# Reading the interface between a helical minibinder and a Stappiaceae peptidase

The most distinctive residue at this site was an arginine projecting from a target helix, offering both a positive charge to pair with and a long side chain to lean against. It belonged to a peptidase from Stappiaceae, and the sequence used may be just one domain of that protein.

Target sequence: MTWTTHLCNAGGKLDPLRDRIHEAIALVREKVEAVAPPVSLDVVVQVIPGGVIPERGFVGHTLTGDLVYLTLDPANQNLQENMGEPFERMIAHELHHALRFGTVGYGSTLGEALVAEGLAGLFSHQLYGNAPEPWEAPEASDLDHLEAADAAWDAAAYDHRAWFFGSGDYPRWLGYRLGYRLVEAYLTAHPAQTAASLADAPAADFRSVVKSLAA

Starting minibinder, 71 residues: MKIKEIKNIQDMMQFAAEFAKENFDNFEEAADEVYFEFAELAPGLVSKDPFYFLLKQAYLLEKERRERRRR

Predicted structure:
Amino acid sequence: MTWTTHLCNAGGKLDPLRDRIHEAIALVREKVEAVAPPVSLDVVVQVIPGGVIPERGFVGHTLTGDLVYLTLDPANQNLQENMGEPFERMIAHELHHALRFGTVGYGSTLGEALVAEGLAGLFSHQLYGNAPEPWEAPEASDLDHLEAADAAWDAAAYDHRAWFFGSGDYPRWLGYRLGYRLVEAYLTAHPAQTAASLADAPAADFRSVVKSLAA
Amino acid sequence: MKIKEIKNIQDMMQFAAEFAKENFDNFEEAADEVYFEFAELAPGLVSKDPFYFLLKQAYLLEKERRERRRR
């Protein structure tokens, strides 16, 4: 099983970061392989100005079970301070998506997205022992949206940008926070399980937690 | 390319590049509409989140290309 890193670096903007990027990917691989089956992976590292989480200077996306994109903005003022463990945690988050793609997939419904993102967040937390990321930190008003989440659980035509990125009336990151809460509650009730052992768990297994939290 | 013709990741990248050029001035609104259309096709190739990522990435690259040409 191989991981191949592809730096899209024709303009040289990744040169100052090259060694850290390779180091971070290798460190994440070591942690992931300690708790999950090895996978073959292409990691594409690219520069898209403004195409990142502004507070971090980077963002990751898993396109298929063997393809992950890491997008950086070297001009972002927050990037350098986050190239340590926060960068590794972002990669770990994406690796859970990659593991899940090889089994049940990310899915197409709201419930599937909530569970996929919650598992990826808890996976990173379990590998690194960190506090919840800023987009995962619980807010008191989050539970006000649980009825809407349950009602739309099976909807493929849900508004992903509204639920996760705040483009509508929902708070920014709501889907990440709800997903994290759902998975955290599930793991508390199933202490022998981990985010890694649940990589192949269908989203339906988590739906009763939504109803329990809404009560 | 029409959204029904997408069969793999390469098709999706080509779709996104064409979409960004054709819908540059109203990208966010147009992207929301095609996002719902994509979800209805139930594509087993990629999920909704990576599809939006590819659209947005193509838009930002097109934006940079247009800014370079104005110099």

All structures and outcomes here were computed, and none was confirmed by experiment.

In the starting model, the binder's second helix met that arginine, target R161. Its third helix ran from target H160 across the strand residues H61, L63 and Y69 to I48. Each trial was made on the best design so far, called the working design, and every swap refers to a binder position.

## 1. V46T

V46, in the loop before helix 3, only grazed target L63. The prediction for V46T was no change in binding. Threonine made a hydrogen bond to the backbone of target L63, but that may only have repaid the cost of taking its hydroxyl out of water. The working design kept valine.

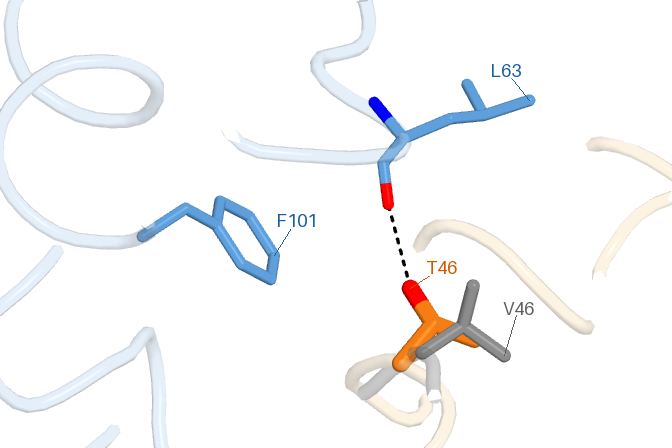
V46T is shown with the old side chain in gray, the new one in orange, and target L63 and F101 in blue. In every panel, a dashed line is a polar contact in that particular model; the discussion ignores those that don't recur across predictions.

## 2. E28D

E28 on helix 2 formed a salt bridge with target R161. Swapped into the working design, E28D did not alter predicted binding. Aspartate, one methylene shorter, made no lasting contact with the target. Binder D32 also paired with that arginine, which may explain why the loss was tolerated. Glutamate stayed.

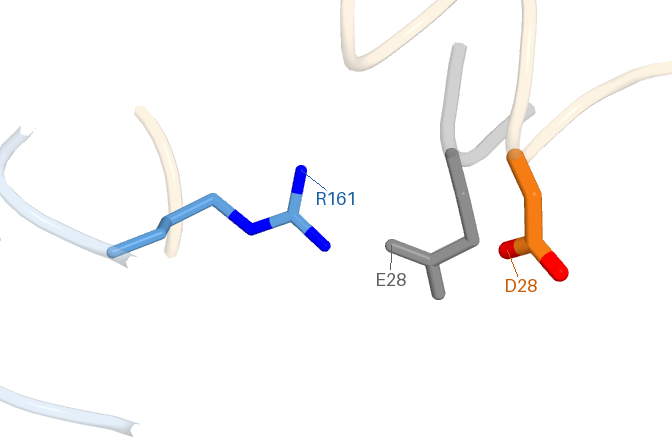
E28D is shown beside target R161.

## 3. D49N

D49, near the start of helix 3, rested against target H160. With D49N applied, modelled binding was maintained. Asparagine has nearly the same shape without the charge, and it lay against the same histidine, suggesting that this contact did not need an acid. The swap was not adopted in this trial.

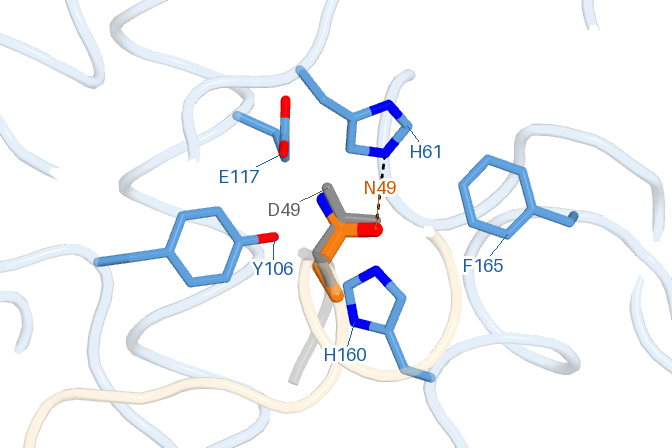
D49N is shown among target H61, Y106, E117, H160 and F165.

## 4. Y52E

Y52 on helix 3 lay against target R161. The prediction flagged Y52E as a possible no-op for affinity. Glutamate kept the packing and added a salt bridge to the arginine, while binder D49 lost its contact with target H160. The charge pairing perhaps just offset what was given up with the ring. Tyrosine remained.

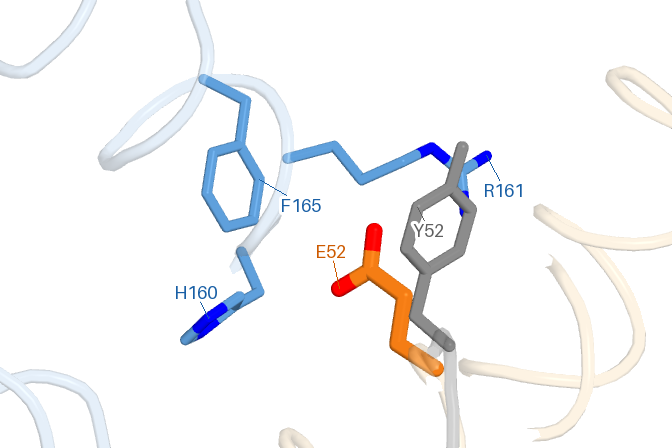
Y52E is shown with target H160, R161 and F165.

## 5. F36D

F36 on helix 2 leaned on target D159. The computed effect of F36D on binding was neutral. Aspartate found no stable partner, so the ring's contact with this target loop seemed to contribute little at this stage. The working design was unchanged.

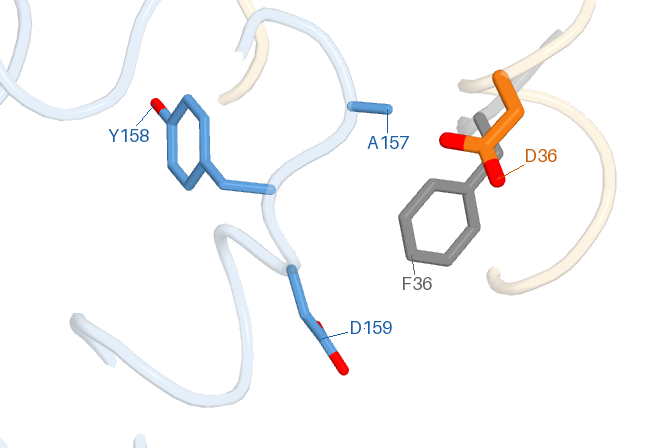
F36D is shown near target A157, Y158 and D159.

## 6. F53Y

F53 on helix 3 nestled against target H61, L63 and Y69. F53Y gave a worse predicted binder. The complex could not be placed with confidence, leaving no new contacts to interpret. Tyrosine differs only by a hydroxyl, so a reasonable inference is that the patch lacked either room or a hydrogen-bond partner for it. Phenylalanine was kept.

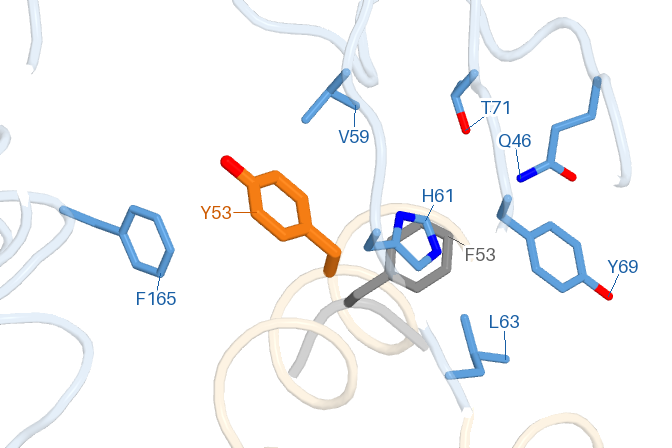
F53Y is shown with target residues including H61, L63, Y69 and T71.

## 7. F36D, Y52F and E64R

F36 on helix 2 touched target D159, while Y52 and E64 on helix 3 met target R161 and P49, respectively. Put into the working design together, these swaps impaired predicted binding.

D36 only brushed target A157 and Y158, F52 and R64 kept the old partners, and binder D49 came away from target H160. F36D had been neutral alone, which cast some suspicion on the missing hydroxyl at 52 or the charge reversal at 64, but this trial could not separate them. None was kept.

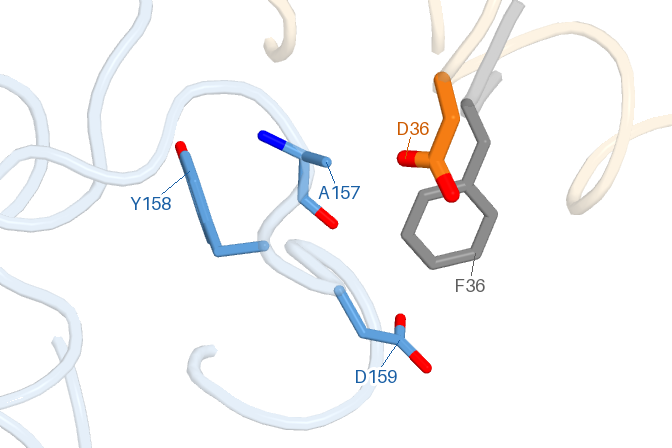
F36D, one of the combined swaps, is shown with target A157, Y158 and D159.

## 8. F36Y, D49R and L60I

F36 on helix 2 contacted target D159, and on helix 3, D49 contacted target H160 and L60 target I48. With all three swaps applied, predicted binding was sharply reduced.

No reliable bound arrangement emerged. A long, positive arginine may have fitted poorly among the target rings around position 49, and beta-branched isoleucine is less comfortable in a helix than leucine. Both were only candidate explanations, since none of these swaps was tested alone. The set was dropped.

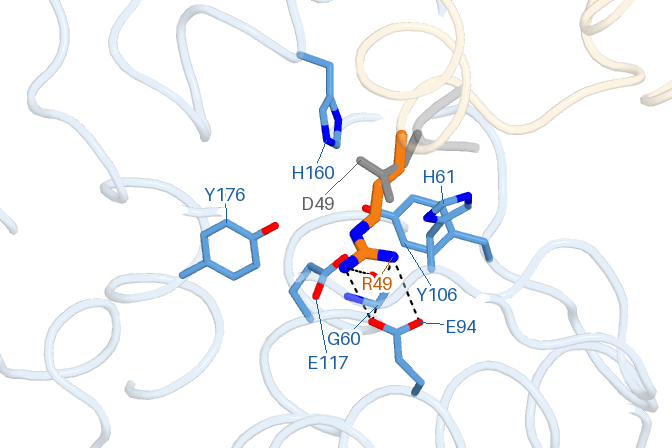
D49R is shown among target residues including H61, E94, Y106, E117 and H160.

## 9. A39I, A42K and K48P

A39 on helix 2 skimmed target A156, and A42 in the following loop had no regular partner. K48, at the start of helix 3, hydrogen-bonded to the backbone of target A156 and Y158 and lay against target Y158 and H160. The prediction flagged this set as an affinity gain, and it became the working design.

P48 sat against target Y106 and H160, without the lysine's hydrogen bonds. I39 still only skimmed target A156, K42 made no consistent contact, and binder D49 lost its packing against target H160. Proline often suits the first turn of a helix and packs well on aromatic rings, so it may have steadied this corner, although the credit belonged to the three swaps together.

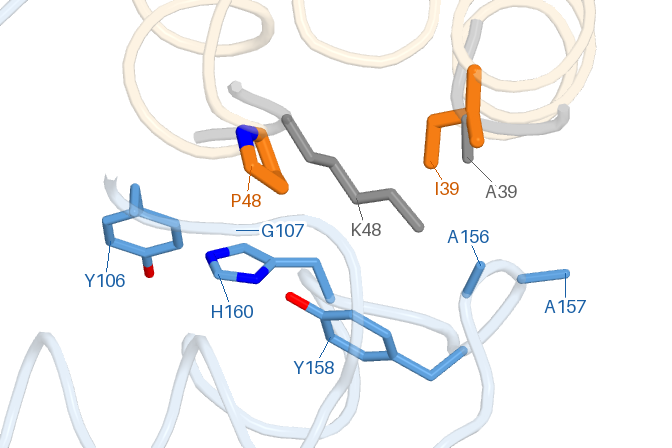
K48P and A39I are shown with target Y106, G107, A156, A157, Y158 and H160.

## 10. P50I

P50, early in helix 3, rested on target L63. The effect of P50I on predicted binding was favorable, and the swap was carried forward.

Isoleucine reached target H61 as well as L63. Elsewhere, binder I39 settled against target A157 and binder P48 against target Y158, while binder I9 lost target T64 and binder F53 lost target L63. The larger hydrophobic side chain probably covered the strand surface better, and removing a proline so close to P48 may also have eased the helix.

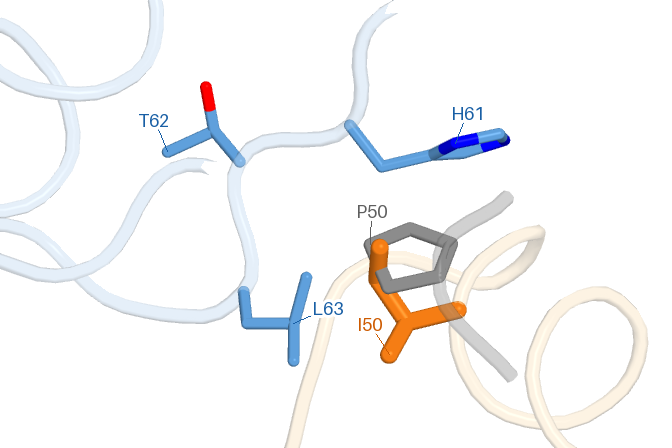
P50I is shown against target H61, T62 and L63.

## 11. I9V

I9 on helix 1 touched target L63. For I9V, the model gave no change in binding. Valine held the same contact, and binder Y35 gained packing against target R161. Isoleucine's extra carbon appeared dispensable, but the working design retained it.

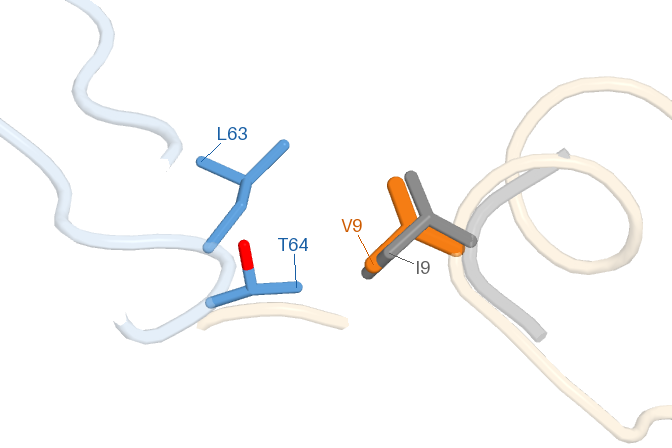
I9V is shown beside target L63 and T64.

## 12. L61Y

L61 on helix 3 lay against target I48. Introduced into the working design, L61Y impaired modelled binding.

Tyrosine kept that contact and hydrogen-bonded to target Q46, and binder Y35 gained packing and a backbone hydrogen bond with target R161. However, binder I9, M13 and P48 lost their respective contacts with target L63, Y69 and Y106. The bulkier ring may have shifted the binder, trading useful packing for less valuable polar bonds. Leucine stayed.

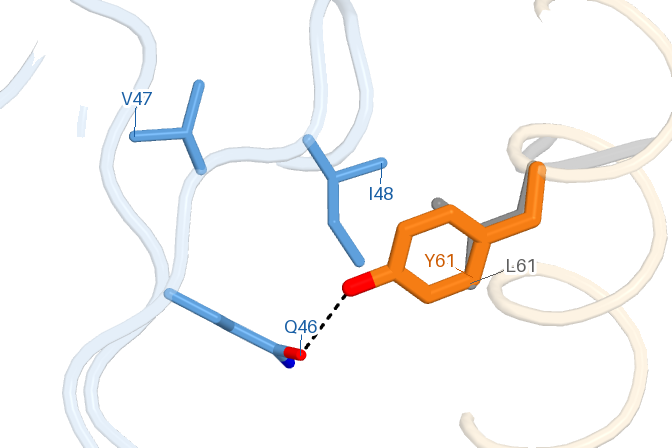
L61Y is shown with target Q46, V47 and I48.

## 13. Y35R, V46I and S47H

Y35 on helix 2 by now only brushed target H160 and R161. In the loop, V46 grazed target L63 and S47 sat against target Y106. With these swaps applied, binding was predicted to be greatly reduced.

R35 formed a salt bridge with target D159 but brought its positive charge close to target R161, which lost its bridge to binder D32. I46 remained marginal. H47 met target Y106 and H160 and hydrogen-bonded to target Y158, while binder P48 lost both of those tyrosines. Charge repulsion and crowding by the histidine were each plausible causes, and neither was isolated. All three swaps were discarded.

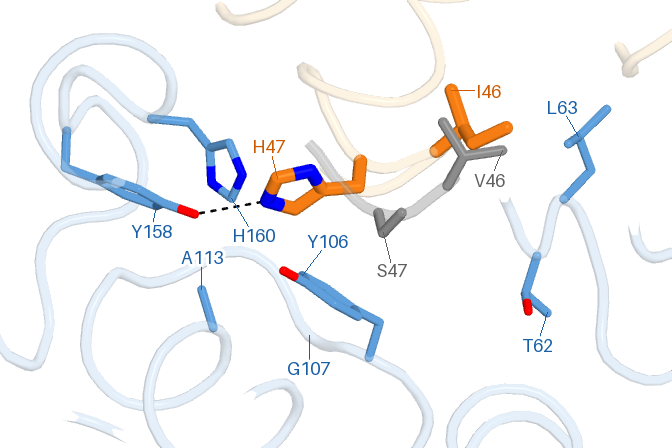
S47H and V46I are shown with target residues including L63, Y106, Y158 and H160.

## 14. E64R

E64, late in helix 3, made only glancing contact with target P49. The prediction flagged E64R as a large affinity loss. Arginine just skimmed target V47 and P49, so the contacts did not explain the drop. Charge reversal might have been unfavorable near target K13 or beside the binder's own arginine-rich tail. Glutamate was retained.

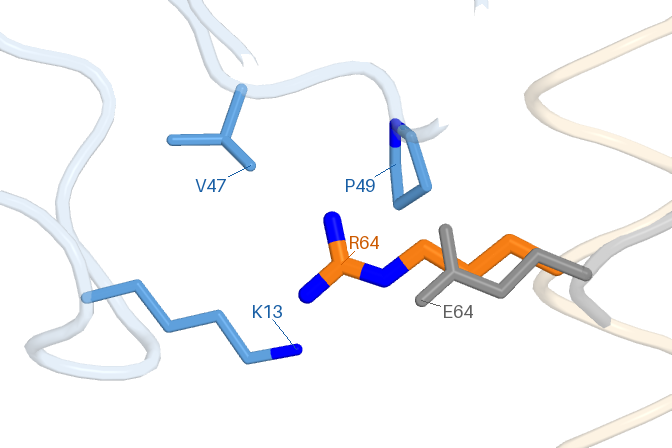
E64R is shown with target K13, V47 and P49.

## 15. Y52I, F53L and E64G

Along helix 3, Y52 packed against and hydrogen-bonded to target R161, F53 contacted target H61 and Y69, and E64 grazed target P49. The combined effect on computed binding was severely detrimental.

The model settled on no trustworthy complex. The set removed neighboring aromatic rings from the interface and put a flexible glycine into a helix, and any of those changes could have contributed. The working design stood.

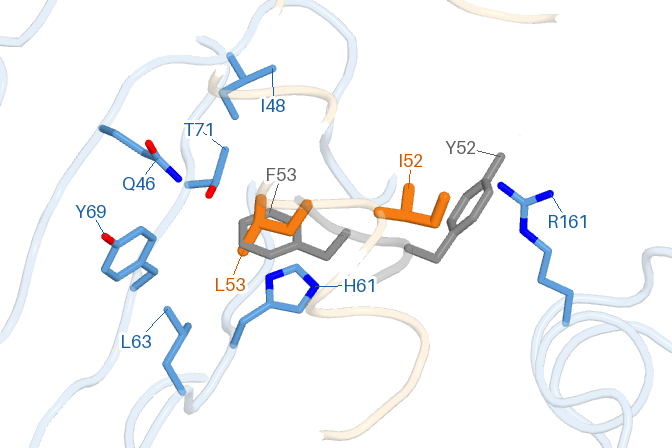
F53L and Y52I are shown with target residues including H61, L63, Y69 and R161.

## 16. M13Y

M13 on helix 1 leaned against target Y69. M13Y came out as a worse binder in the prediction. The new tyrosine hydrogen-bonded to target Y69 in place of the earlier packing. Flexible methionine probably molded to that ring better than a rigid, polar-tipped side chain could, and it was kept.

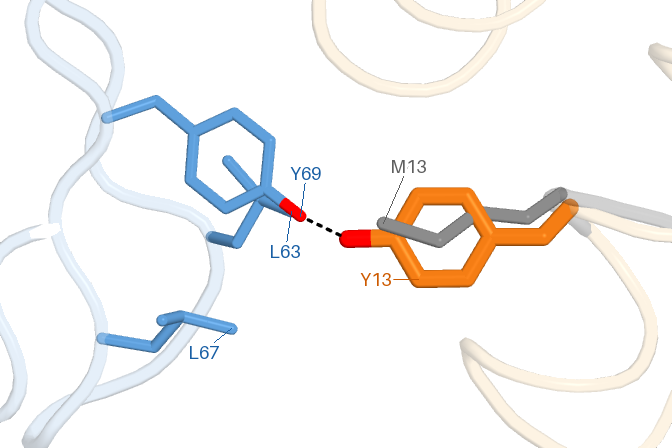
M13Y is shown near target L63, L67 and Y69.

## 17. E64M

E64 on helix 3 still lay at the fringe of target P49. Swapped into the working design, E64M weakened predicted binding, even though methionine packed against that proline. Together with E64R, this suggested that charge mattered more than contact here: removing the negative charge hurt, and reversing it hurt more. Glutamate stayed again.

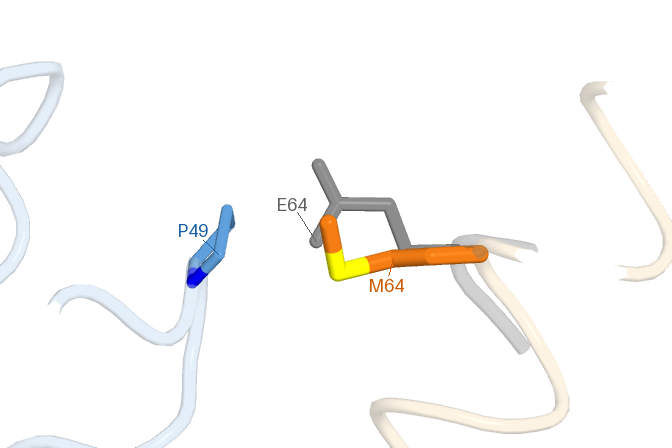
E64M is shown beside target P49.

## 18. D49N

In the current working design, D49 on helix 3 lightly touched target H61, H160 and F165. With D49N applied, predicted binding was enhanced, and the swap was kept.

Asparagine brushed the same residues plus target Y106. Binder Y35 gained a hydrogen bond to the backbone of target Y158, binder I50 reached target T62, and binder F53 regained target L63 as binder I9 lost it. The same swap had been neutral in trial 3, before both flanking residues changed. Shedding the charge may have helped the remodelled helix seat itself, so a neutral result in one background need not hold in another.

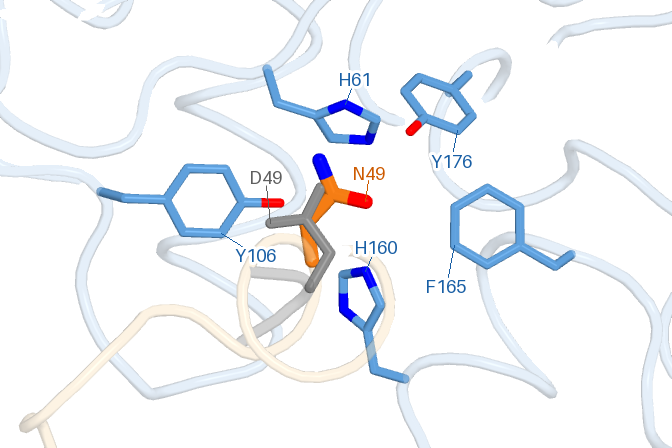
D49N is shown among target H61, Y106, H160, F165 and Y176.

## The final design and what this target wants

The best design overall came from trial 18. It carried A39I, A42K, K48P, D49N and P50I, had a confidently modelled interface, and was predicted to bind far better than the start.

Final sequence: MKIKEIKNIQDMMQFAAEFAKENFDNFEEAADEVYFEFIELKPGLVSPNIFYFLLKQAYLLEKERRERRRR

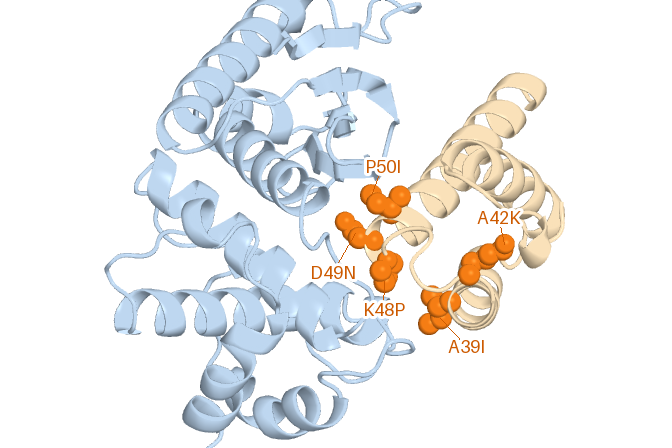
The whole final complex is shown with the target in pale blue, the binder in pale orange, and side chains that differ from the start as orange spheres.

The predictions favored hydrophobic cover for the target's strands: isoleucine at binder position 50 over target H61, T62 and L63, and phenylalanine at 53 over target H61, L63 and Y69. Farther along, binder Q57 hydrogen-bonded to target Q46 and joined binder L60 against target I48. At the start of helix 3, the favored arrangement had binder S47 against target Y106, P48 against target H160, and then a neutral asparagine at 49. The proline was only tested together with I39 and K42.

Target R161 was met by the binder acids E28 and D32 and the ring of Y52, while binder Y35, F36 and I39 lined the target loop from A157 to D159. Positions 28, 36 and 52 each tolerated a single acidic swap in the starting design.

The predictions also favored keeping glutamate at 64 and avoiding tyrosine at 13, 53 and 61. Arginine at 35 or 49 and the joint loss of the rings at 52 and 53 deserved caution, though that evidence came only from combined swaps. An added hydrogen bond or salt bridge was not enough to improve predicted binding, especially when existing packing was lost.